The target is a DUF4476 domain-containing protein from Rotaria.

Target sequence: MNSMAFDSLVDSVNETGFSNDRVDIIKTTISAAGIVSPSQVAQLLDLIQFSDGKLEVAKWAFDYIHYYDRALYPSVVGKALPFSDAKAELNEHIRRY

Starting nanobody, numbered sequentially along the chain: QVQLVESGGGLVQPGGSLRLSCAASGFTFDIPFMGWYRQAPGKQRELVARFTSSGVTYYADSVKGRFTISGDNAKNTVYLQMNSLKPEDTAVYYCNALEKPDDIDGPFTKYWGQGTQVTVSS

A model of the two together, with the target as the first chain:
Amino acid sequence: MNSMAFDSLVDSVNETGFSNDRVDIIKTTISAAGIVSPSQVAQLLDLIQFSDGKLEVAKWAFDYIHYYDRALYPSVVGKALPFSDAKAELNEHIRRY
Amino acid sequence: QVQLVESGGGLVQPGGSLRLSCAASGFTFDIPFMGWYRQAPGKQRELVARFTSSGVTYYADSVKGRFTISGDNAKNTVYLQMNSLKPEDTAVYYCNALEKPDDIDGPFTKYWGQGTQVTVSS
Repeated sequence: MNSMAFDSLVDSVNETGFSNDRVDIIKTTISAAGIVSPSQVAQLLDLIQFSDGKLEVAKWAFDYIHYYDRALYPSVVGKALPFSDAKAELNEHIRRY
Repeated sequence: QVQLVESGGGLVQPGGSLRLSCAASGFTFDIPFMGWYRQAPGKQRELVARFTSSGVTYYADSVKGRFTISGDNAKNTVYLQMNSLKPEDTAVYYCNALEKPDDIDGPFTKYWGQGTQVTVSS
């Protein structure tokens, strides 16, 4: 996602109070952009209040990562997941690809 | 009272270096994001670098490999080491921070510093 579009997304997420609404805005905007980087996903996870919302976005957004960037996804995005079981679930999700 | 205090701007020749600092004080809650934006005359403000409470770093493509953000979350301070400076880096650089709300379901508050001028000219 280009940096200006990403900054606008961050602003929209920050202005939204509820975690589910933040997840919805993130998904809608990434889907419309068609592509996102591992670093951009990791930053967005830090704006989600609950670990289940973080993991939901982490798993879902993998489809929008450019093929050549996918190897970086577990290490970059995993930093923003708070628990080892969430990291393990993300890794299992990625392994199926 | 929340304050973001920038320092380290100035005039430098192309190829030179500067180090910006931003000290944050007066925050009550967690600060998930701290970082640097810049705005050149006639251009939109753009994100340069970000440091998150999880230790994630981010850089704009235009500064990757030349700029390094670092921080100390315990001190609420971030630094921007700017190397190999180019005339295109000329801008006002703003420190930015996000603060989480008291209520878990609330908007995050943005804070901006006053900005520091960086000029790259021979």

Every structure and binding outcome here is a prediction from a modelled interface, not a measurement.

Problem: What happens when the nanobody takes Pro32Ile in CDR1?

Solution: The modelled interface improves. Proline only grazes the target's Asp46, while isoleucine also brushes its Leu47, a plausible partner for a greasy side chain. Some CDR3 packing is lost, so contacts explain the gain only partly. This candidate becomes the parent sequence, on which the next mutations are made.

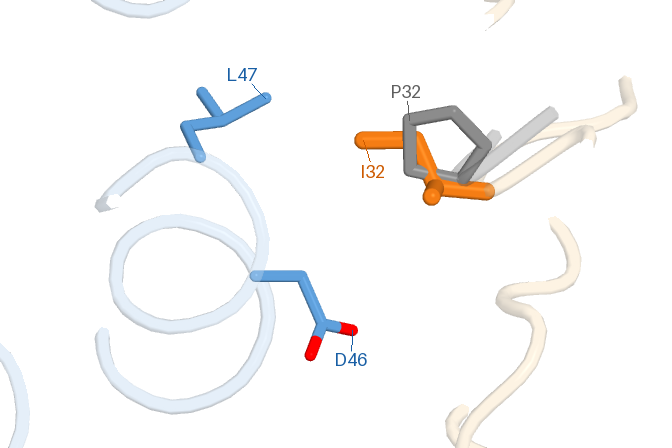
Pro32Ile beside target Asp46 and Leu47, with the old side chain gray, the new one orange and target residues blue. Here and below, any dashes link polar atoms that lie close in one sampled model; a bond that most other predictions lack is treated as absent in the text.

Problem: How does a candidate with Thr52Arg in CDR2 and Ile104Trp in CDR3 fare?

Solution: It is strongly disfavored by the calculation, which finds no reliable binding mode. In the parent sequence, Thr52 lightly touches target Gln43 and Asp46, and Ile104 rests against target Phe50. Both replacements are much larger and may crowd the interface, but their effects cannot be separated. Neither is kept.

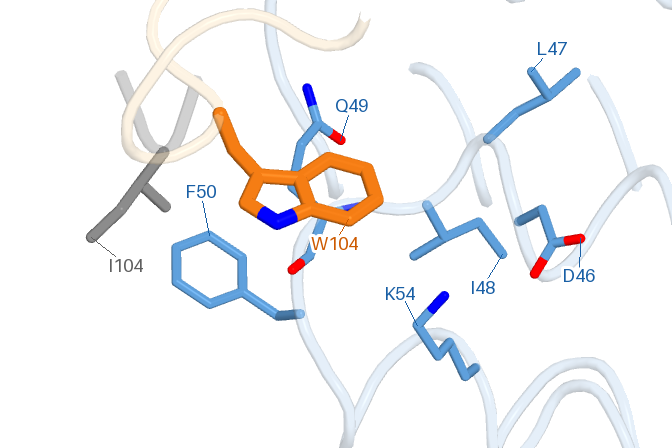
Ile104Trp, laid onto the earlier pose, with target Asp46, Leu47, Gln49 and Phe50.

Problem: What does Ile32Phe do in CDR1?

Solution: The modelled interface deteriorates sharply, and the nanobody's placement becomes uncertain. Isoleucine only skims target Asp46 and Leu47, yet a rigid aromatic ring apparently cannot take its place. Shape seems to matter as well as hydrophobicity, and Ile32 stays.

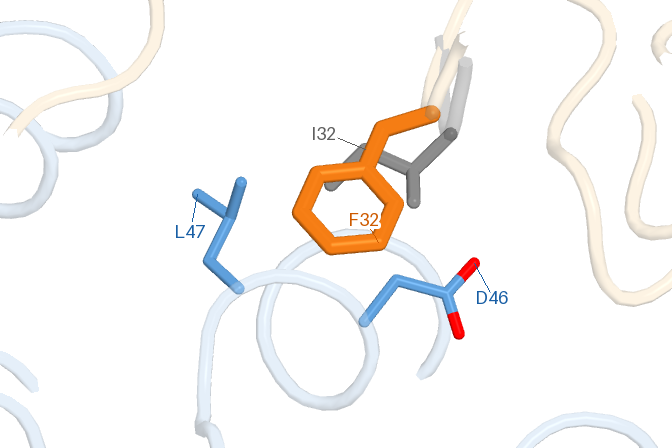
Ile32Phe with target Asp46 and Leu47.

Problem: What follows from Ile104Pro in CDR3?

Solution: The modelled interaction is essentially unchanged. Isoleucine's packing against target Phe50 gives way to a hydrogen bond from the nanobody backbone to target Gln49. The exchange may be roughly even, and the parent sequence stands.

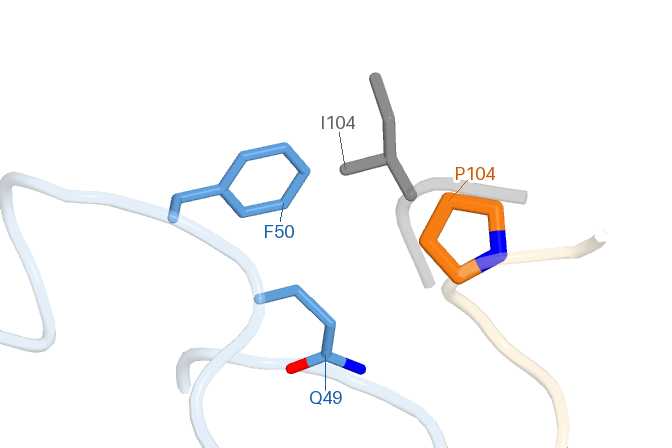
Ile104Pro with target Gln49 and Phe50.

Problem: How does the calculation treat Ser54Gly in CDR2?

Solution: This candidate is heavily disfavored and has no dependable pose. Serine hydrogen-bonds to target Asp46, whereas glycine has no side chain to offer and allows more backbone motion. Either the missing contact or a looser loop could be responsible. Ser54 remains.

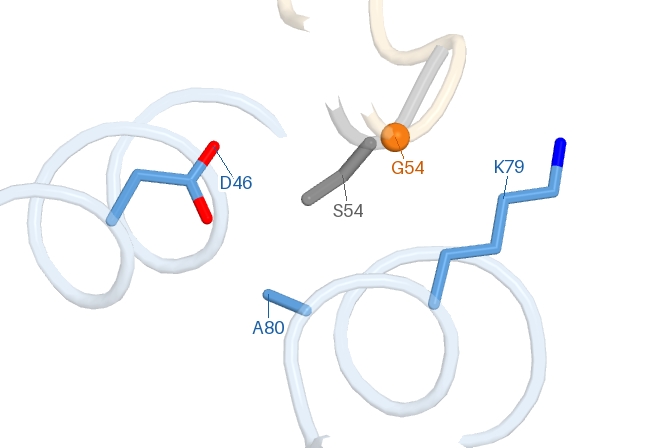
Ser54Gly with target Asp46, Lys79 and Ala80.

Problem: What is the effect of Pro107Ala in CDR3?

Solution: The modelled interface holds about level. Proline grazes the target from Asn14 to Gly17 and at Arg22. Alanine settles against target Glu15, while the nanobody's Ile104 and Phe108 regain packing on target Gln49 and Asn14, respectively. The proline ring seems dispensable here, but the mutation is not carried forward.

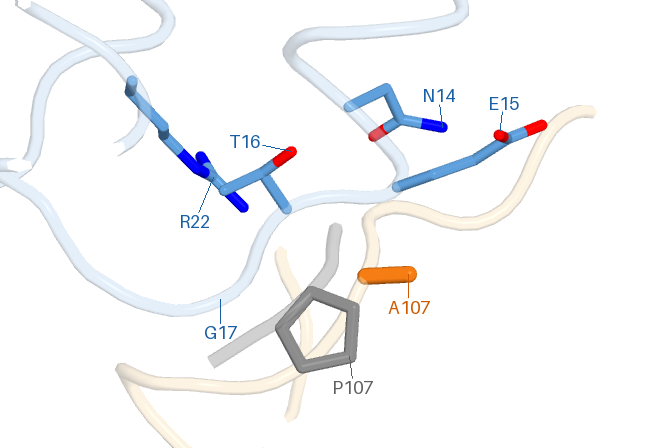
Pro107Ala with target Asn14, Glu15, Thr16, Gly17 and Arg22.

Problem: What comes of pairing Tyr58Phe in CDR2 with Ile104Gln in CDR3?

Solution: The calculation has no clear preference. Tyr58 hydrogen-bonds to target Ser3 and Gln40 and lies against Phe6, Gln40 and Gln43; phenylalanine, lacking the hydroxyl, keeps only the Gln43 packing. Gln104, like proline earlier, trades target Phe50 for a backbone hydrogen bond to Gln49. Unless the effects cancel, neither the hydroxyl nor the isoleucine appears essential. The parent sequence is retained.

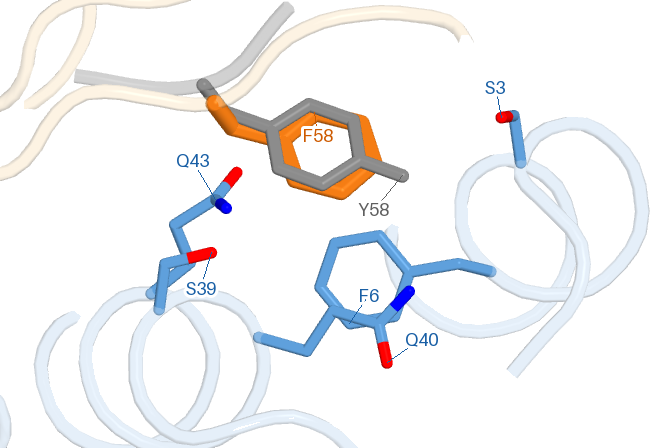
Tyr58Phe with target Ser3, Phe6, Gln40 and Gln43.

Problem: Where does Arg50Ala in CDR2 leave the design?

Solution: The modelled interaction gets far weaker, with no convincing pose. Arginine's long, charged side chain forms a salt bridge with target Asp7 and a hydrogen bond with target Gln43. Alanine can do neither and probably leaves a gap, though which loss matters most is unresolved. Arg50 stays.

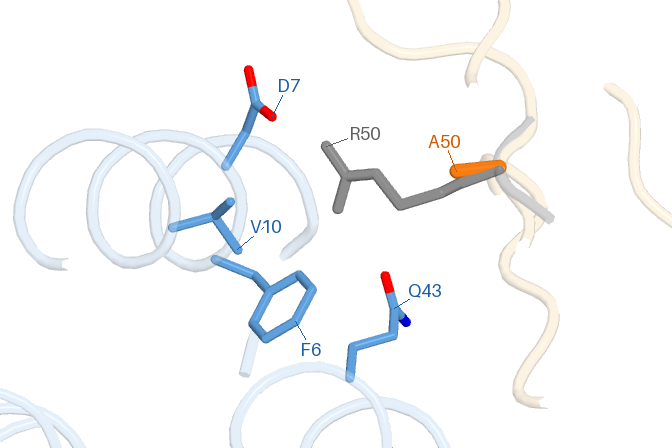
Arg50Ala, laid onto the earlier pose, with target Phe6, Asp7, Val10 and Gln43.

Problem: How do Gly55Ile in CDR2 and Leu98Trp in CDR3 perform together?

Solution: The modelled interaction gets much stronger. Leu98 meets only target Asn14, but tryptophan spreads across Val10, Asn14 and Leu47, plausibly covering hydrophobic helical surface with its broad ring. Position 55 just grazes target Lys79 before and after. The nanobody's Arg50 loses its salt bridge to target Asp7 but gains packing on Gln43. The contacts point toward tryptophan, although this pair cannot establish that. Both mutations enter the parent sequence.

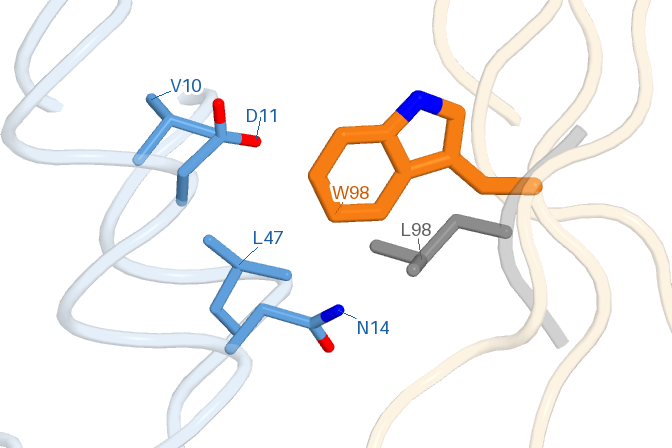
Leu98Trp with target Val10, Asp11, Asn14 and Leu47.

Problem: What about Tyr58Leu in CDR2 combined with Phe108Tyr in CDR3?

Solution: The pair is disfavored by the calculation. Leu58 keeps target Gln43 and picks up Phe6 but abandons Ser39 and Gln40. Tyr108 adds a hydrogen bond to the backbone of target Asp46 but loses packing on Asn14, and the nanobody's Gly106 loses its backbone hydrogen bond to target Arg22. Even the returning Asp7 salt bridge does not compensate. Either mutation could be responsible, and both are dropped.

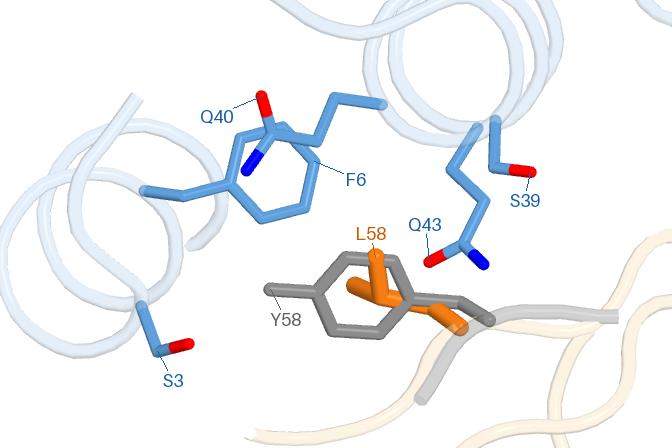
Tyr58Leu with target Ser3, Phe6, Ser39, Gln40 and Gln43.

Problem: What does Phe33Trp bring about in CDR1?

Solution: This candidate is favored by the calculation. Tryptophan preserves phenylalanine's packing against target Gln43, Asp46 and Leu47, extends to Val10, and hydrogen-bonds to Asp46. A larger ring with an NH donor seems well suited to this partly greasy, partly acidic patch. The nanobody's Ser54 gives up its own bond to Asp46 and leans on target Lys79, while Trp98 releases target Leu47. Trp33 joins the parent sequence.

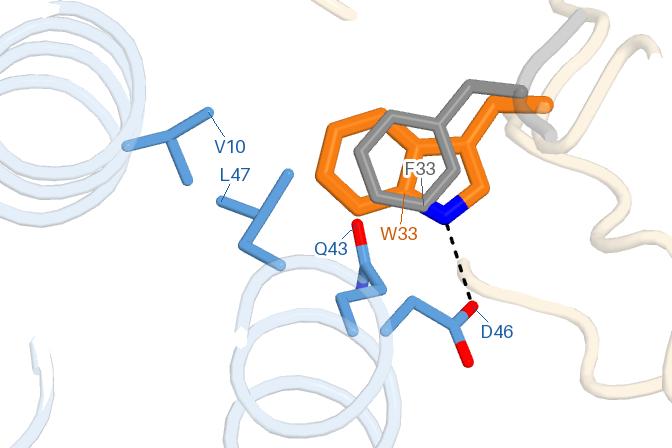
Phe33Trp with target Val10, Gln43, Asp46 and Leu47.

Problem: How does Thr52Leu in CDR2 turn out?

Solution: The modelled interface deteriorates severely. Threonine only brushes target Gln43 and Asp46, and leucine makes firmer contact with Gln43. However, the nanobody's Ser54 loses target Lys79, and its Val56 loses target Ser39 and Ala42. The larger side chain probably displaces the loop, which would also fit the earlier Arg52 candidate. Thr52 is kept.

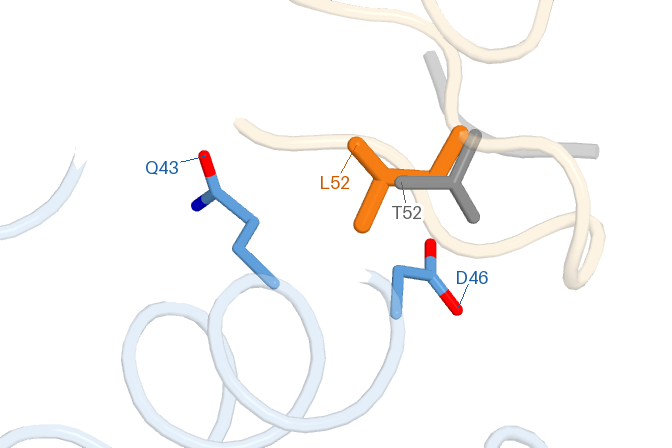
Thr52Leu with target Gln43 and Asp46.

Problem: What results from Thr28Ile and Phe29Asn, both in CDR1?

Solution: The modelled interaction stays about as it is. Neither position has a lasting contact with the target before or after, which may be why such large changes in polarity pass unnoticed. The parent sequence does not change.

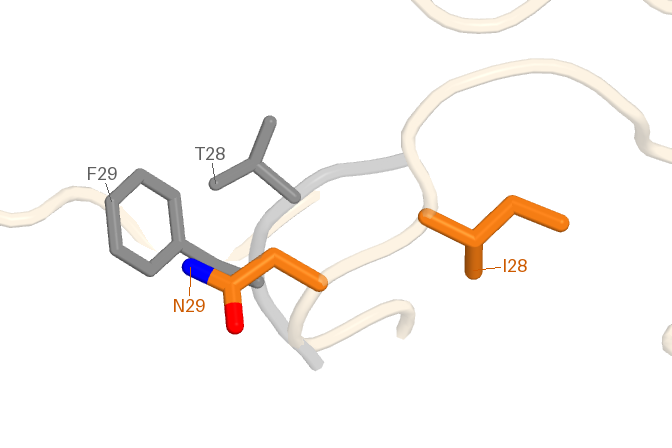
Thr28Ile and Phe29Asn, with the old binder laid onto the new pose and no target residue close enough to draw.

Problem: And if Thr28Ile is paired with Thr52Leu?

Solution: The calculation strongly disfavors the combination. Ile28 remains clear of the target, while Leu52 again presses on target Gln43 and the same Ser54 and Val56 contacts disappear. New hydrogen bonds from the nanobody's framework Tyr37 to target Asp7 and its Tyr58 to target Ser3 bring no rescue. Since Thr52Leu alone behaves similarly, it is the likely cause. Neither mutation is adopted.

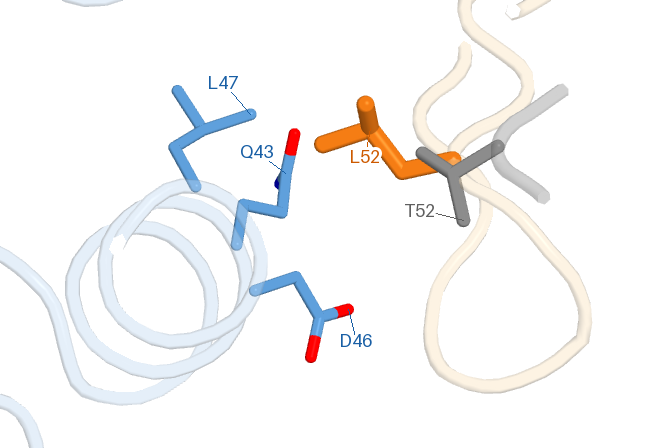
Thr52Leu, with the old binder laid onto the new pose, beside target Gln43, Asp46 and Leu47.

Problem: What is predicted for Ser54Trp in CDR2 with Gly106Gln in CDR3?

Solution: The modelled interaction gets weaker. Ser54 rests on target Lys79 and the Gly106 backbone hydrogen-bonds to target Arg22, but neither replacement holds a stable contact. The nanobody's Val56 also loses target Ala42 and Lys79. Small residues may let these loops approach closely, though the cost cannot be assigned to one mutation. The parent sequence stands.

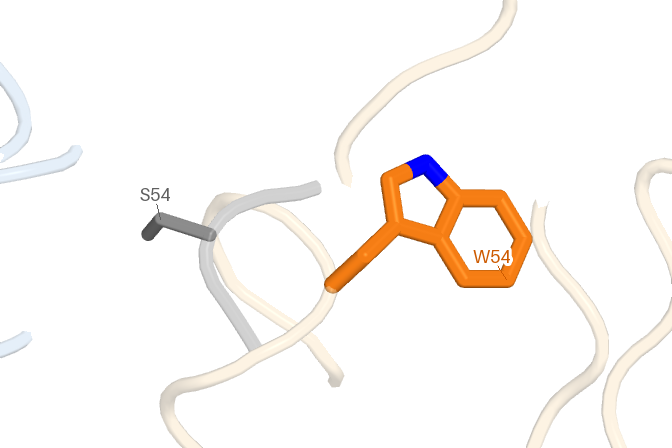
Ser54Trp, with the old binder laid onto the new pose and no target residue close enough to draw.

Problem: How does a candidate carrying Trp33Phe in CDR1 and Pro107Tyr in CDR3 compare?

Solution: The modelled interface deteriorates greatly. Phe33 lacks tryptophan's reach to target Val10 and its hydrogen bond to Asp46, although the nanobody's Ser54 resumes bonding to that aspartate. At position 107, packing shifts from target Asn14 to Glu15. Undoing the earlier gain at position 33 probably explains part of the loss, and the bulky tyrosine may add to it. Both mutations are discarded.

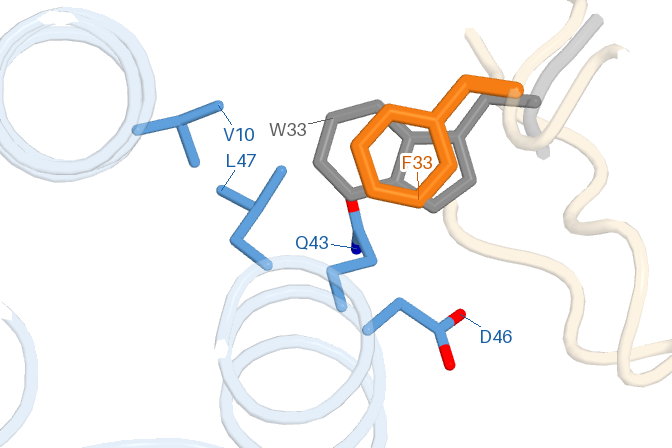
Trp33Phe with target Val10, Gln43, Asp46 and Leu47.

Problem: What do Phe29Asn in CDR1 and Ile55Gly in CDR2 do together?

Solution: The modelled interface improves, for reasons the contacts do not reveal. Position 29 stays off the target, and position 55 only grazes target Lys79 either way. Glycine may ease the CDR2 turn, but neither mutation is tested alone. That Ile55 can go does support Trp98 as the source of their earlier joint gain. Both mutations are kept.

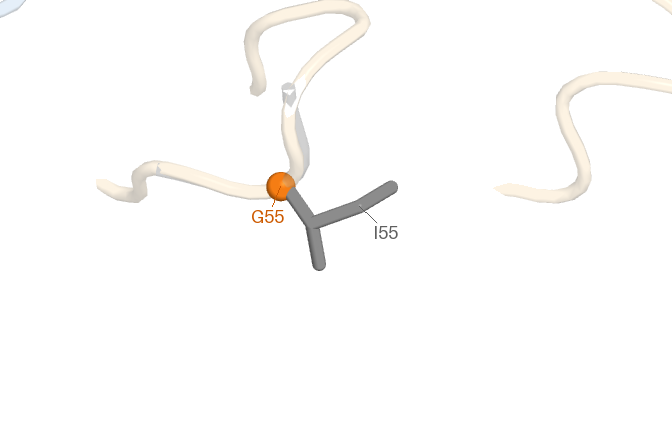
Ile55Gly, with no target residue close enough to draw.

This last candidate is the best overall, with a confidently modelled interface and a predicted interaction far stronger than at the start. It differs from the starting nanobody by Phe29Asn, Pro32Ile, Phe33Trp and Leu98Trp.

Final sequence: QVQLVESGGGLVQPGGSLRLSCAASGFTNDIIWMGWYRQAPGKQRELVARFTSSGVTYYADSVKGRFTISGDNAKNTVYLQMNSLKPEDTAVYYCNAWEKPDDIDGPFTKYWGQGTQVTVSS

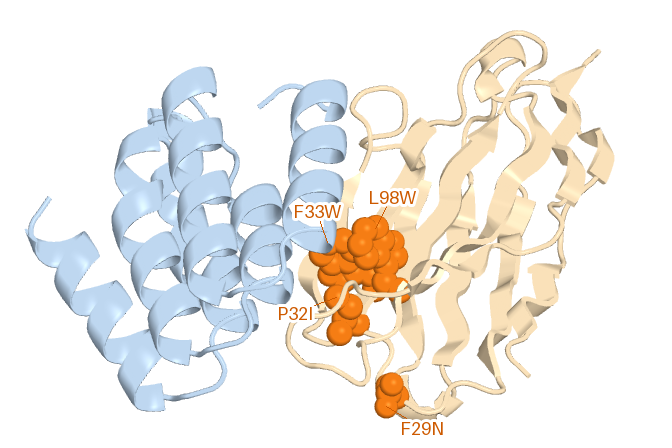
The whole final complex, with the target pale blue, the binder pale orange and side chains that differ from the start as orange spheres.

Against this target, the predictions favor broad aromatic side chains over the helical surface formed by Val10, Asn14, Gln43, Asp46 and Leu47. The nanobody supplies Trp33, which also hydrogen-bonds to target Asp46, along with Trp98 and Phe108. Beside them, position 32 does best with isoleucine among the residues tried.

In CDR2, the predictions favor Arg50, which hydrogen-bonds to target Gln43 even without its Asp7 salt bridge, and an aromatic ring at 58 against that same glutamine. Compact Thr52 and Ser54 appear to let Val56 lie against target Ser39, Ala42 and Lys79. In CDR3, the backbones of Gly106 and Phe108 bond to target Arg22 and Asn14, respectively, Asp105 rests on target Gly17 and Phe18, and Lys110 pairs with target Asp11, though those last two nanobody residues are never varied. Position 104, beside target Gln49 and Phe50, seems more forgiving.

The calculation argues against phenylalanine at 32, larger side chains at 52, alanine at 50 and glycine at 54. Added bulk at 54, 104, 106 or 107 is also suspect, although it is tried only in paired mutations.